A nanobody against a GINS family protein from Nitrosopumilaceae

The surface we are looking at is built from helices, with greasy side chains set among polar and charged ones. It belongs to our target, a DNA replication complex GINS family protein from Nitrosopumilaceae, and the binder that covers it is a nanobody. Every structure and binding outcome here comes from computation, and none from measurement.

The target sequence: MENIKELIEEINSRKPKDYEKMSIKEVSNELHKVMEFEQMIVKKIKLFEDDHQEPDLIKYAKMIYKKIIERETSLIQETYLKKIDSQYLNS

The starting nanobody: EVQLVESGGGLVQPGGSLRLSCVGSGRSLEDYVLGWYRQAPGQEPEFLARILLGGTLRYADSVKGRFTISRDLAKSTVYLQMDYLKPEDTAVYYCNAVDLREQERAWGQGTQVTVSS

Here is the predicted structure of the unmutated complex.
Amino acid sequence: MENIKELIEEINSRKPKDYEKMSIKEVSNELHKVMEFEQMIVKKIKLFEDDHQEPDLIKYAKMIYKKIIERETSLIQETYLKKIDSQYLNS
Amino acid sequence: EVQLVESGGGLVQPGGSLRLSCVGSGRSLEDYVLGWYRQAPGQEPEFLARILLGGTLRYADSVKGRFTISRDLAKSTVYLQMDYLKPEDTAVYYCNAVDLREQERAWGQGTQVTVSS
Repeated sequence: MENIKELIEEINSRKPKDYEKMSIKEVSNELHKVMEFEQMIVKKIKLFEDDHQEPDLIKYAKMIYKKIIERETSLIQETYLKKIDSQYLNS
Repeated sequence: EVQLVESGGGLVQPGGSLRLSCVGSGRSLEDYVLGWYRQAPGQEPEFLARILLGGTLRYADSVKGRFTISRDLAKSTVYLQMDYLKPEDTAVYYCNAVDLREQERAWGQGTQVTVSS
């Protein structure tokens, strides 16, 4: 990832996985992967900001990655809770 | 291991308001999905509200617009603000914490809410 524009393209191209087809353990692992992705984005945005890259694109990147992370983590968590509730009721 | 204790229940008239508190100890609440449930006698527990990791709020349709979940991590406390209470809101209210990594749940002992004239 060489610049802020390439980072923005990576963020915008991201799609949620089909978490309903995963096991409870796999869904939990996916949450960790999304958190690692968030950490990488935050780190790279800071590097580009300190390098004085295009300030308006930095602001835009900060806004969109938060939306993507919220969307993905919300889907993962709701899927996990649904699976746990199904196991509890069937036990 | 987190331990949860609810408080703030009581008797309130229809149309009134009540604020429930749930104090956690043992571990930081930051790492849990936090929620409120209620159970009336002879009924299954009913989901009311939750705060996901990251802060997103979710509500059951039955309480949307009347109940508000919030948290204060510095006080290790989760709140449920209940407005426009109805007799059918009468139940024992429980707070809940879910650790997605350990696949574990913790429940409080519950607090009684009674809405009656």

Residues are numbered sequentially along each chain, not by an antibody scheme. At the outset, the nanobody's CDR2 loop lies along target E70, S74, Q77, E78 and L81, while CDR3 reaches target S28, H32, Q77, Y80, L81, I84 and D85. Each trial mutates the nanobody and compares it with the baseline, meaning the best design so far.

Trial 1. We evaluate L to Y at position 100, in CDR3, and it is predicted to hurt binding badly. The leucine rests against target Q77 and Y80, and its backbone hydrogen bonds to target S28. The tyrosine variant finds no reliable placement, so we can only infer that a large ring tipped with a hydroxyl fits poorly here. L100 stays.

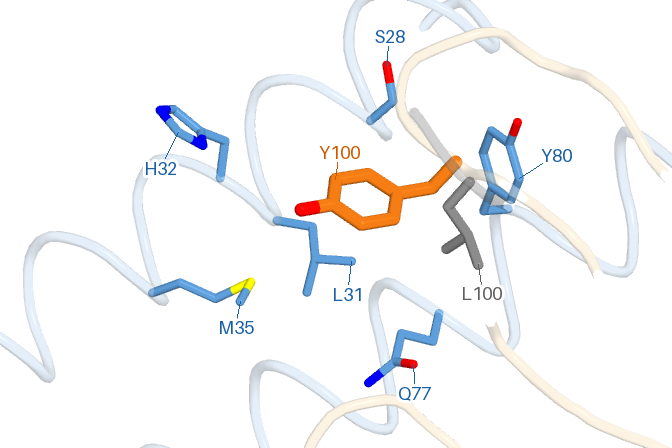
L to Y at position 100 near target S28, L31, Q77 and Y80, with the old side chain gray, the new one orange and target residues blue. The close-ups each come from a single predicted structure, whose polar contacts are dashed; only those that persist from model to model count as bonds in the text.

Trial 2. Relative to the baseline, L to N at position 53 with R to Q at position 105 seems to strongly disfavor the modelled complex. In CDR2, L53 lies against target Q77 and hydrogen bonds to it through the backbone. In CDR3, R105 leans on target I84 and forms a salt bridge with D85. The pair removes both a greasy side chain and a positive charge, and no dependable pose remains. Either could be responsible, and neither is kept.

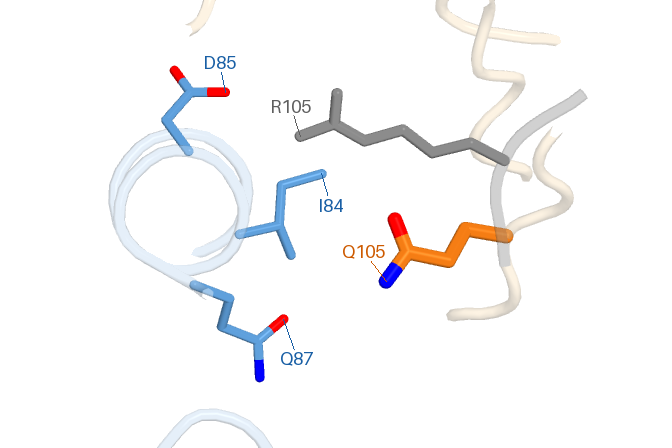
R to Q at position 105, with target I84, D85 and Q87.

Trial 3. Introduced into the binder, L to P at position 100 improves the predicted affinity. Proline keeps the backbone hydrogen bond to target S28 and the contact with Y80, and trades Q77 for L31. Its neighbors gain too: binder V98 now meets target Y80, and binder R101 meets target L31 and M35. The compact, rigid ring may hold the loop in a shape that suits this nonpolar patch. P100 enters the baseline.

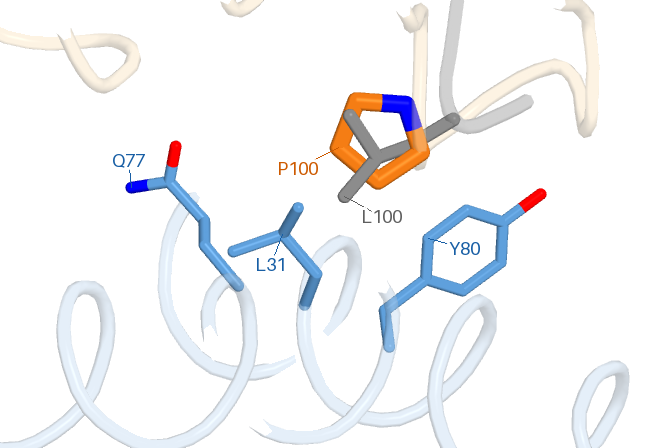
L to P at position 100, with target L31, Q77 and Y80.

Trial 4. With L to S at position 53, we get a worse predicted binder than the baseline. Serine keeps the backbone bond to target Q77 and replaces the leucine's packing with a further hydrogen bond. Nearby contacts shift: binder L52 moves from target Q77 to E78, binder V33 picks up Q77, and binder T56 loses its bond to target E70. The new polar contact apparently cannot repay what is lost, so L53 stays.

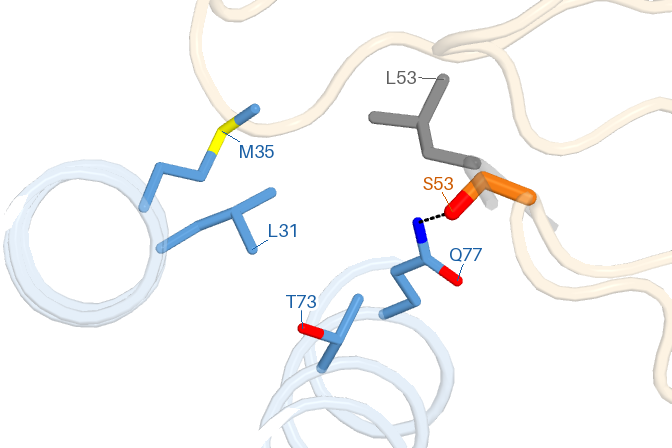
L to S at position 53, with target L31, M35, T73 and Q77.

Trial 5. Our model suggests that L to D at position 52 severely hinders recognition of the target. This CDR2 leucine sits against target S74 and Q77, and with aspartate the complex cannot be placed with confidence. Those target residues are polar, but a charge is probably costly to bury against them, especially near the acidic target E78. We keep L52.

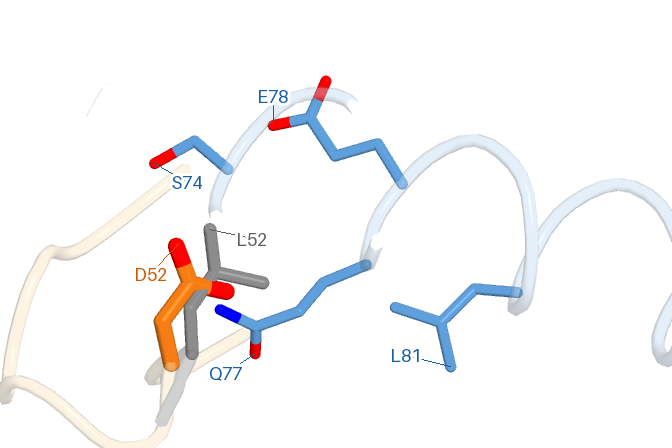
L to D at position 52, overlaid on the earlier pose, with target S74, Q77, E78 and L81.

Trial 6. Next we evaluate L to F at position 53, which hurts predicted binding. Phenylalanine preserves both the packing and the backbone bond at target Q77, and it also reaches target L31. The contacts alone do not explain the loss, though a flat, bulky ring may fit less comfortably than leucine. The baseline stands.

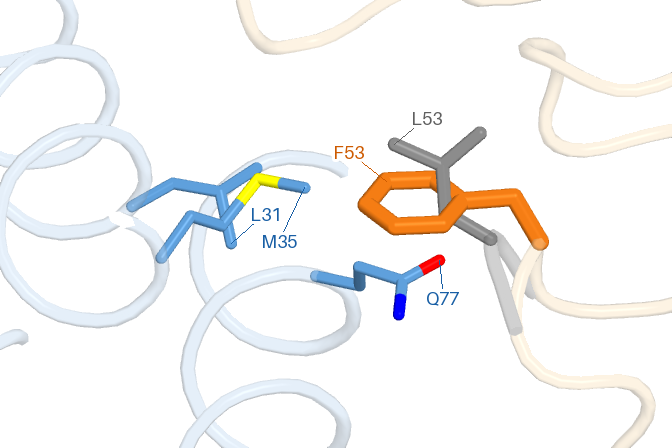
L to F at position 53, with target L31, M35 and Q77.

Trial 7. Against the baseline, L to K at position 53 is predicted to work heavily against complex formation. Where leucine nestles against target Q77, lysine yields no trustworthy pose. Its charge may be unwelcome so near target L31 and M35. Taken with serine and phenylalanine, this suggests a preference for a medium-sized aliphatic side chain, and L53 remains.

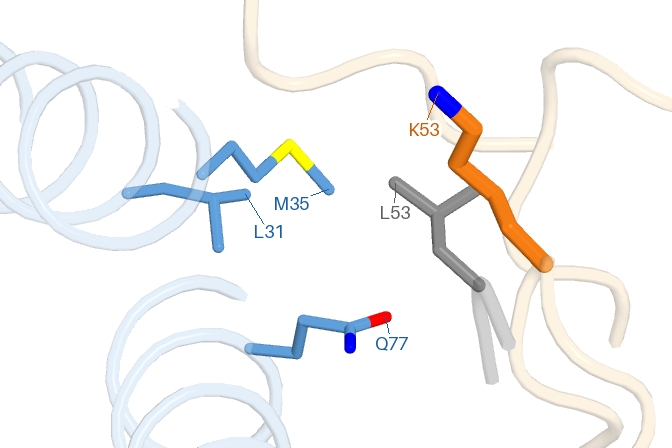
L to K at position 53, overlaid on the earlier pose, with target L31, M35 and Q77.

Trial 8. Placed in the binder, P to D at position 100 badly compromises the computed affinity. Proline sits against target L31 and Y80, whereas the aspartate variant has no convincing bound arrangement. A carboxylate here would probably have to shed water with no positive partner to compensate. P100 is retained.

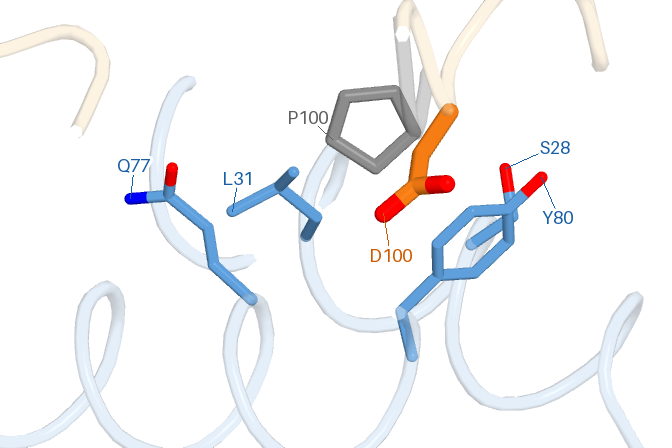
P to D at position 100, overlaid on the earlier pose, with target S28, L31, Q77 and Y80.

Trial 9. The variant with P to F at position 100 and R to M at position 101 is a worse predicted binder than the baseline. Phenylalanine keeps proline's contacts and adds target Q77. Next door, arginine makes backbone bonds to target S28 and H32 and lies across L31, H32 and M35, while methionine retains only the packing on H32. The ring might displace the loop, or methionine might hold it less well. We cannot separate the two, and both are dropped.

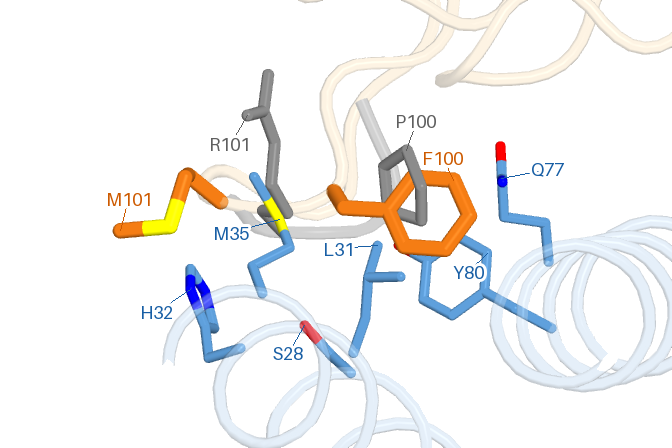
P to F at position 100 and R to M at position 101, with target S28, L31, H32, M35, Q77 and Y80.

Trial 10. Our model suggests that V to D at position 98, in CDR3, enhances recognition of the target. Valine touches target Y80 and L81, and aspartate only L81. Binder Q103 also lets go of target Y80, while binder W107 gains target Y88. The aspartate makes no new polar bond to the target, so the contacts give no clear reason for the improvement. D98 joins the baseline.

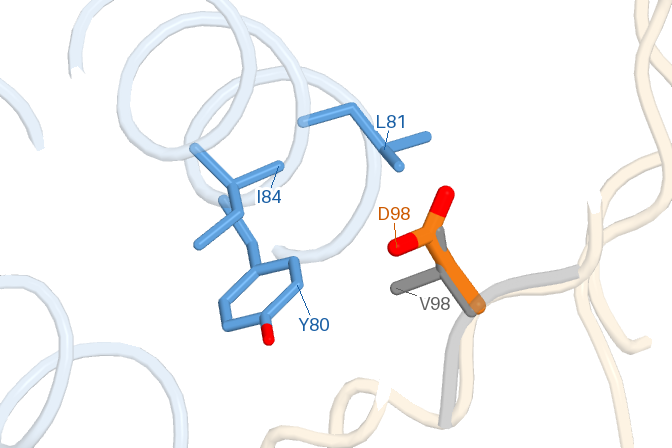
V to D at position 98, with target Y80, L81 and I84.

Trial 11. We test P to Y at position 100 together with R to N at position 105, and predicted binding suffers greatly. No reliable pose emerges to replace proline's fit against target L31 and Y80, or arginine's hold on target I84 and D85. Tyrosine has already fared poorly alone, so this tells us little about asparagine. Neither is carried forward.

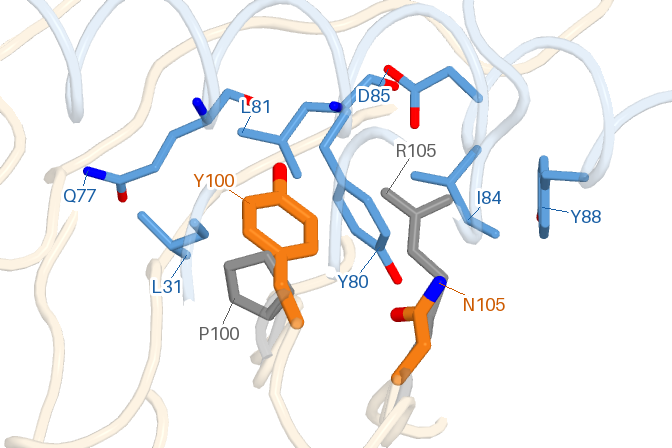
P to Y at position 100 and R to N at position 105, overlaid on the earlier pose, with target L31, Y80, I84 and D85.

Trial 12. Relative to the baseline, T to N at position 56 seems to leave the modelled complex about as favorable. This CDR2 threonine hydrogen bonds to target E70, and asparagine bonds to both E70 and S74. An extra hydrogen bond may earn little when water can satisfy the same groups. T56 stays in the baseline.

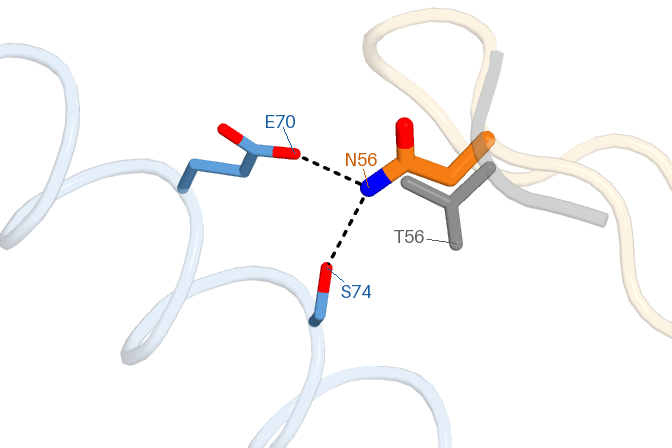
T to N at position 56, with target E70 and S74.

Trial 13. With E to K at position 102, the predicted affinity is essentially conserved. In CDR3, the glutamate only grazes target H32, and the lysine only grazes target S28. Binder Q103 regains target Y80, and binder R105 takes over target Y88 from binder W107. Reversing the charge probably matters little because this side chain is so loosely engaged. We stay with E102.

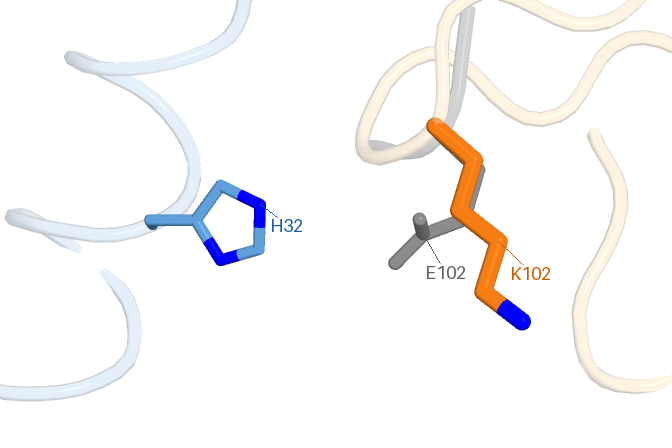
E to K at position 102, with target H32.

Trial 14. Combining P to I at position 100 with R to T at position 101 gives about as good a predicted binder as the baseline. Isoleucine keeps proline's contacts and adds packing against target S28 and Q77. Threonine loses the backbone bond to target H32, but keeps the one to S28 and still covers L31, H32 and M35. In this pairing, at least, neither proline's ring nor arginine's charge appears essential. The baseline is unchanged.

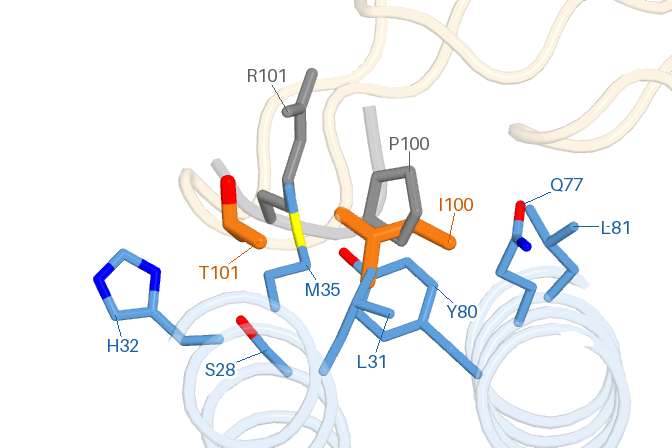
P to I at position 100 and R to T at position 101, with target S28, L31, H32, M35, Q77 and Y80.

Trial 15. Our model suggests that R to W at position 58 with R to F at position 105 greatly hinders recognition. R58, in CDR2, lies against target E78 and forms a salt bridge with it, as R105 does with target D85. With bulky, uncharged rings at both sites, the binder finds no credible placement. Lost charge, added bulk or both could be the cause, and the arginines stay.

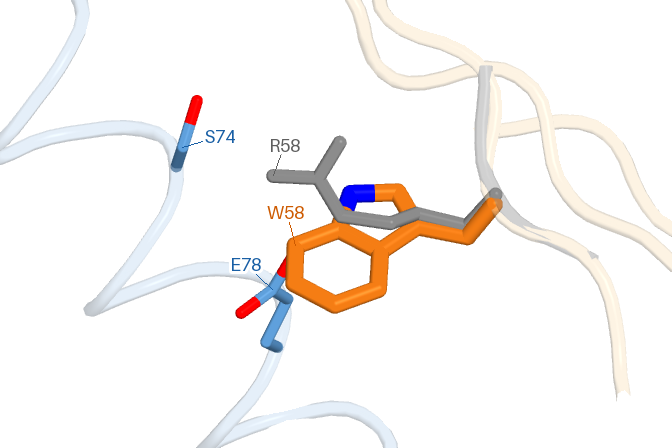
R to W at position 58, overlaid on the earlier pose, with target S74 and E78.

Trial 16. We evaluate R to I at position 58, which neither helps nor hurts predicted binding appreciably. Isoleucine still touches target E78 but cannot form the salt bridge. Binder R50 now pairs with E78, which may make up the difference. Position 58 can evidently do without its charge, though the baseline keeps R58.

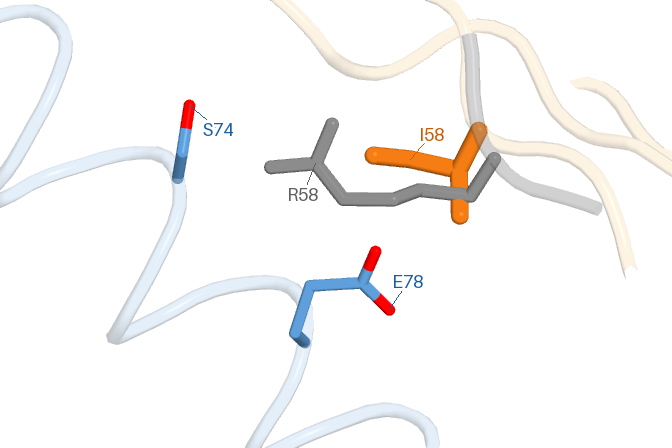
R to I at position 58, with target S74 and E78.

Trial 17. Compared with the baseline, R to K at position 50 with L to P at position 53 is predicted to strongly disfavor the complex. By now R50, in CDR2, both rests on target L81 and forms a salt bridge with D85, while L53 holds target Q77. The variant's pose is too uncertain to read. Lysine keeps the charge but has less reach, and proline restricts a backbone that bonds to Q77, so either may contribute. Both are set aside.

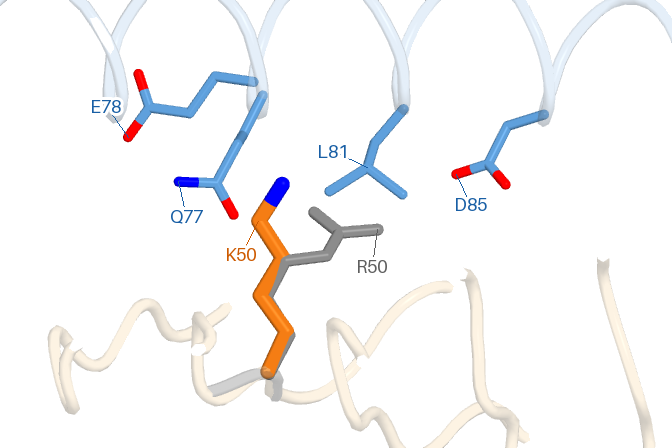
R to K at position 50, overlaid on the earlier pose, with target Q77, E78, L81 and D85.

Trial 18. Introduced together, T to V at position 56 and Q to I at position 103 improve the predicted affinity. Valine, close to threonine in shape, swaps the hydrogen bond to target E70 for simple packing. In CDR3, glutamine rests only on target S28, whereas isoleucine spreads across I24, K25, S28 and Y80. That broader nonpolar contact is a plausible source of the gain, but neither mutation is tested alone. Both are kept.

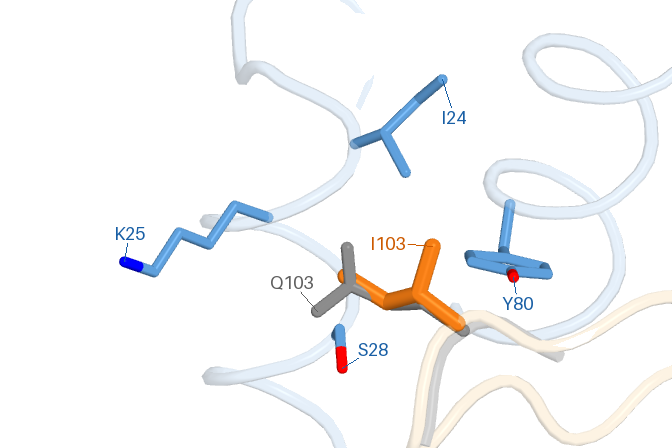
Q to I at position 103, with target I24, K25, S28 and Y80.

That brings us to the best design overall, which carries V56, D98, P100 and I103. It is predicted to bind far better than the start, and its interface is modelled with confidence.

The final nanobody: EVQLVESGGGLVQPGGSLRLSCVGSGRSLEDYVLGWYRQAPGQEPEFLARILLGGVLRYADSVKGRFTISRDLAKSTVYLQMDYLKPEDTAVYYCNADDPREIERAWGQGTQVTVSS

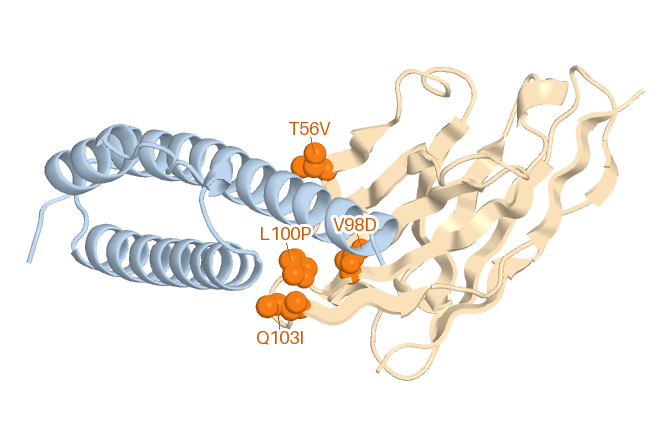
The whole final complex, with the target pale blue, the binder pale orange and the side chains that differ from the start as orange spheres.

So what does this target want? In CDR3, the predictions favor a compact nonpolar residue at binder position 100, against target L31 and Y80, with a backbone bond to S28. Proline improves on leucine, and isoleucine holds level when paired with T101. Position 101 covers target L31, H32 and M35 in the best designs. The predictions also favor aspartate at 98, for unclear reasons, and isoleucine at 103 together with valine at 56.

In CDR2, they favor leucines at 52 and 53, against target S74 and Q77. Binder V33 and R50 cover target L81, and framework Y37 and P45 meet target D85 and L89. Arginines at 50 and 105 pair with target D85 and seem prudent to keep, although neither is ever changed alone. Binder positions 56, 58 and 102 are more forgiving.

What the predictions disfavor is aspartate at 52 or 100, tyrosine at 100, and serine, lysine or phenylalanine at 53. At those positions, a well-fitting nonpolar side chain appears to matter more than added bulk or an extra hydrogen bond.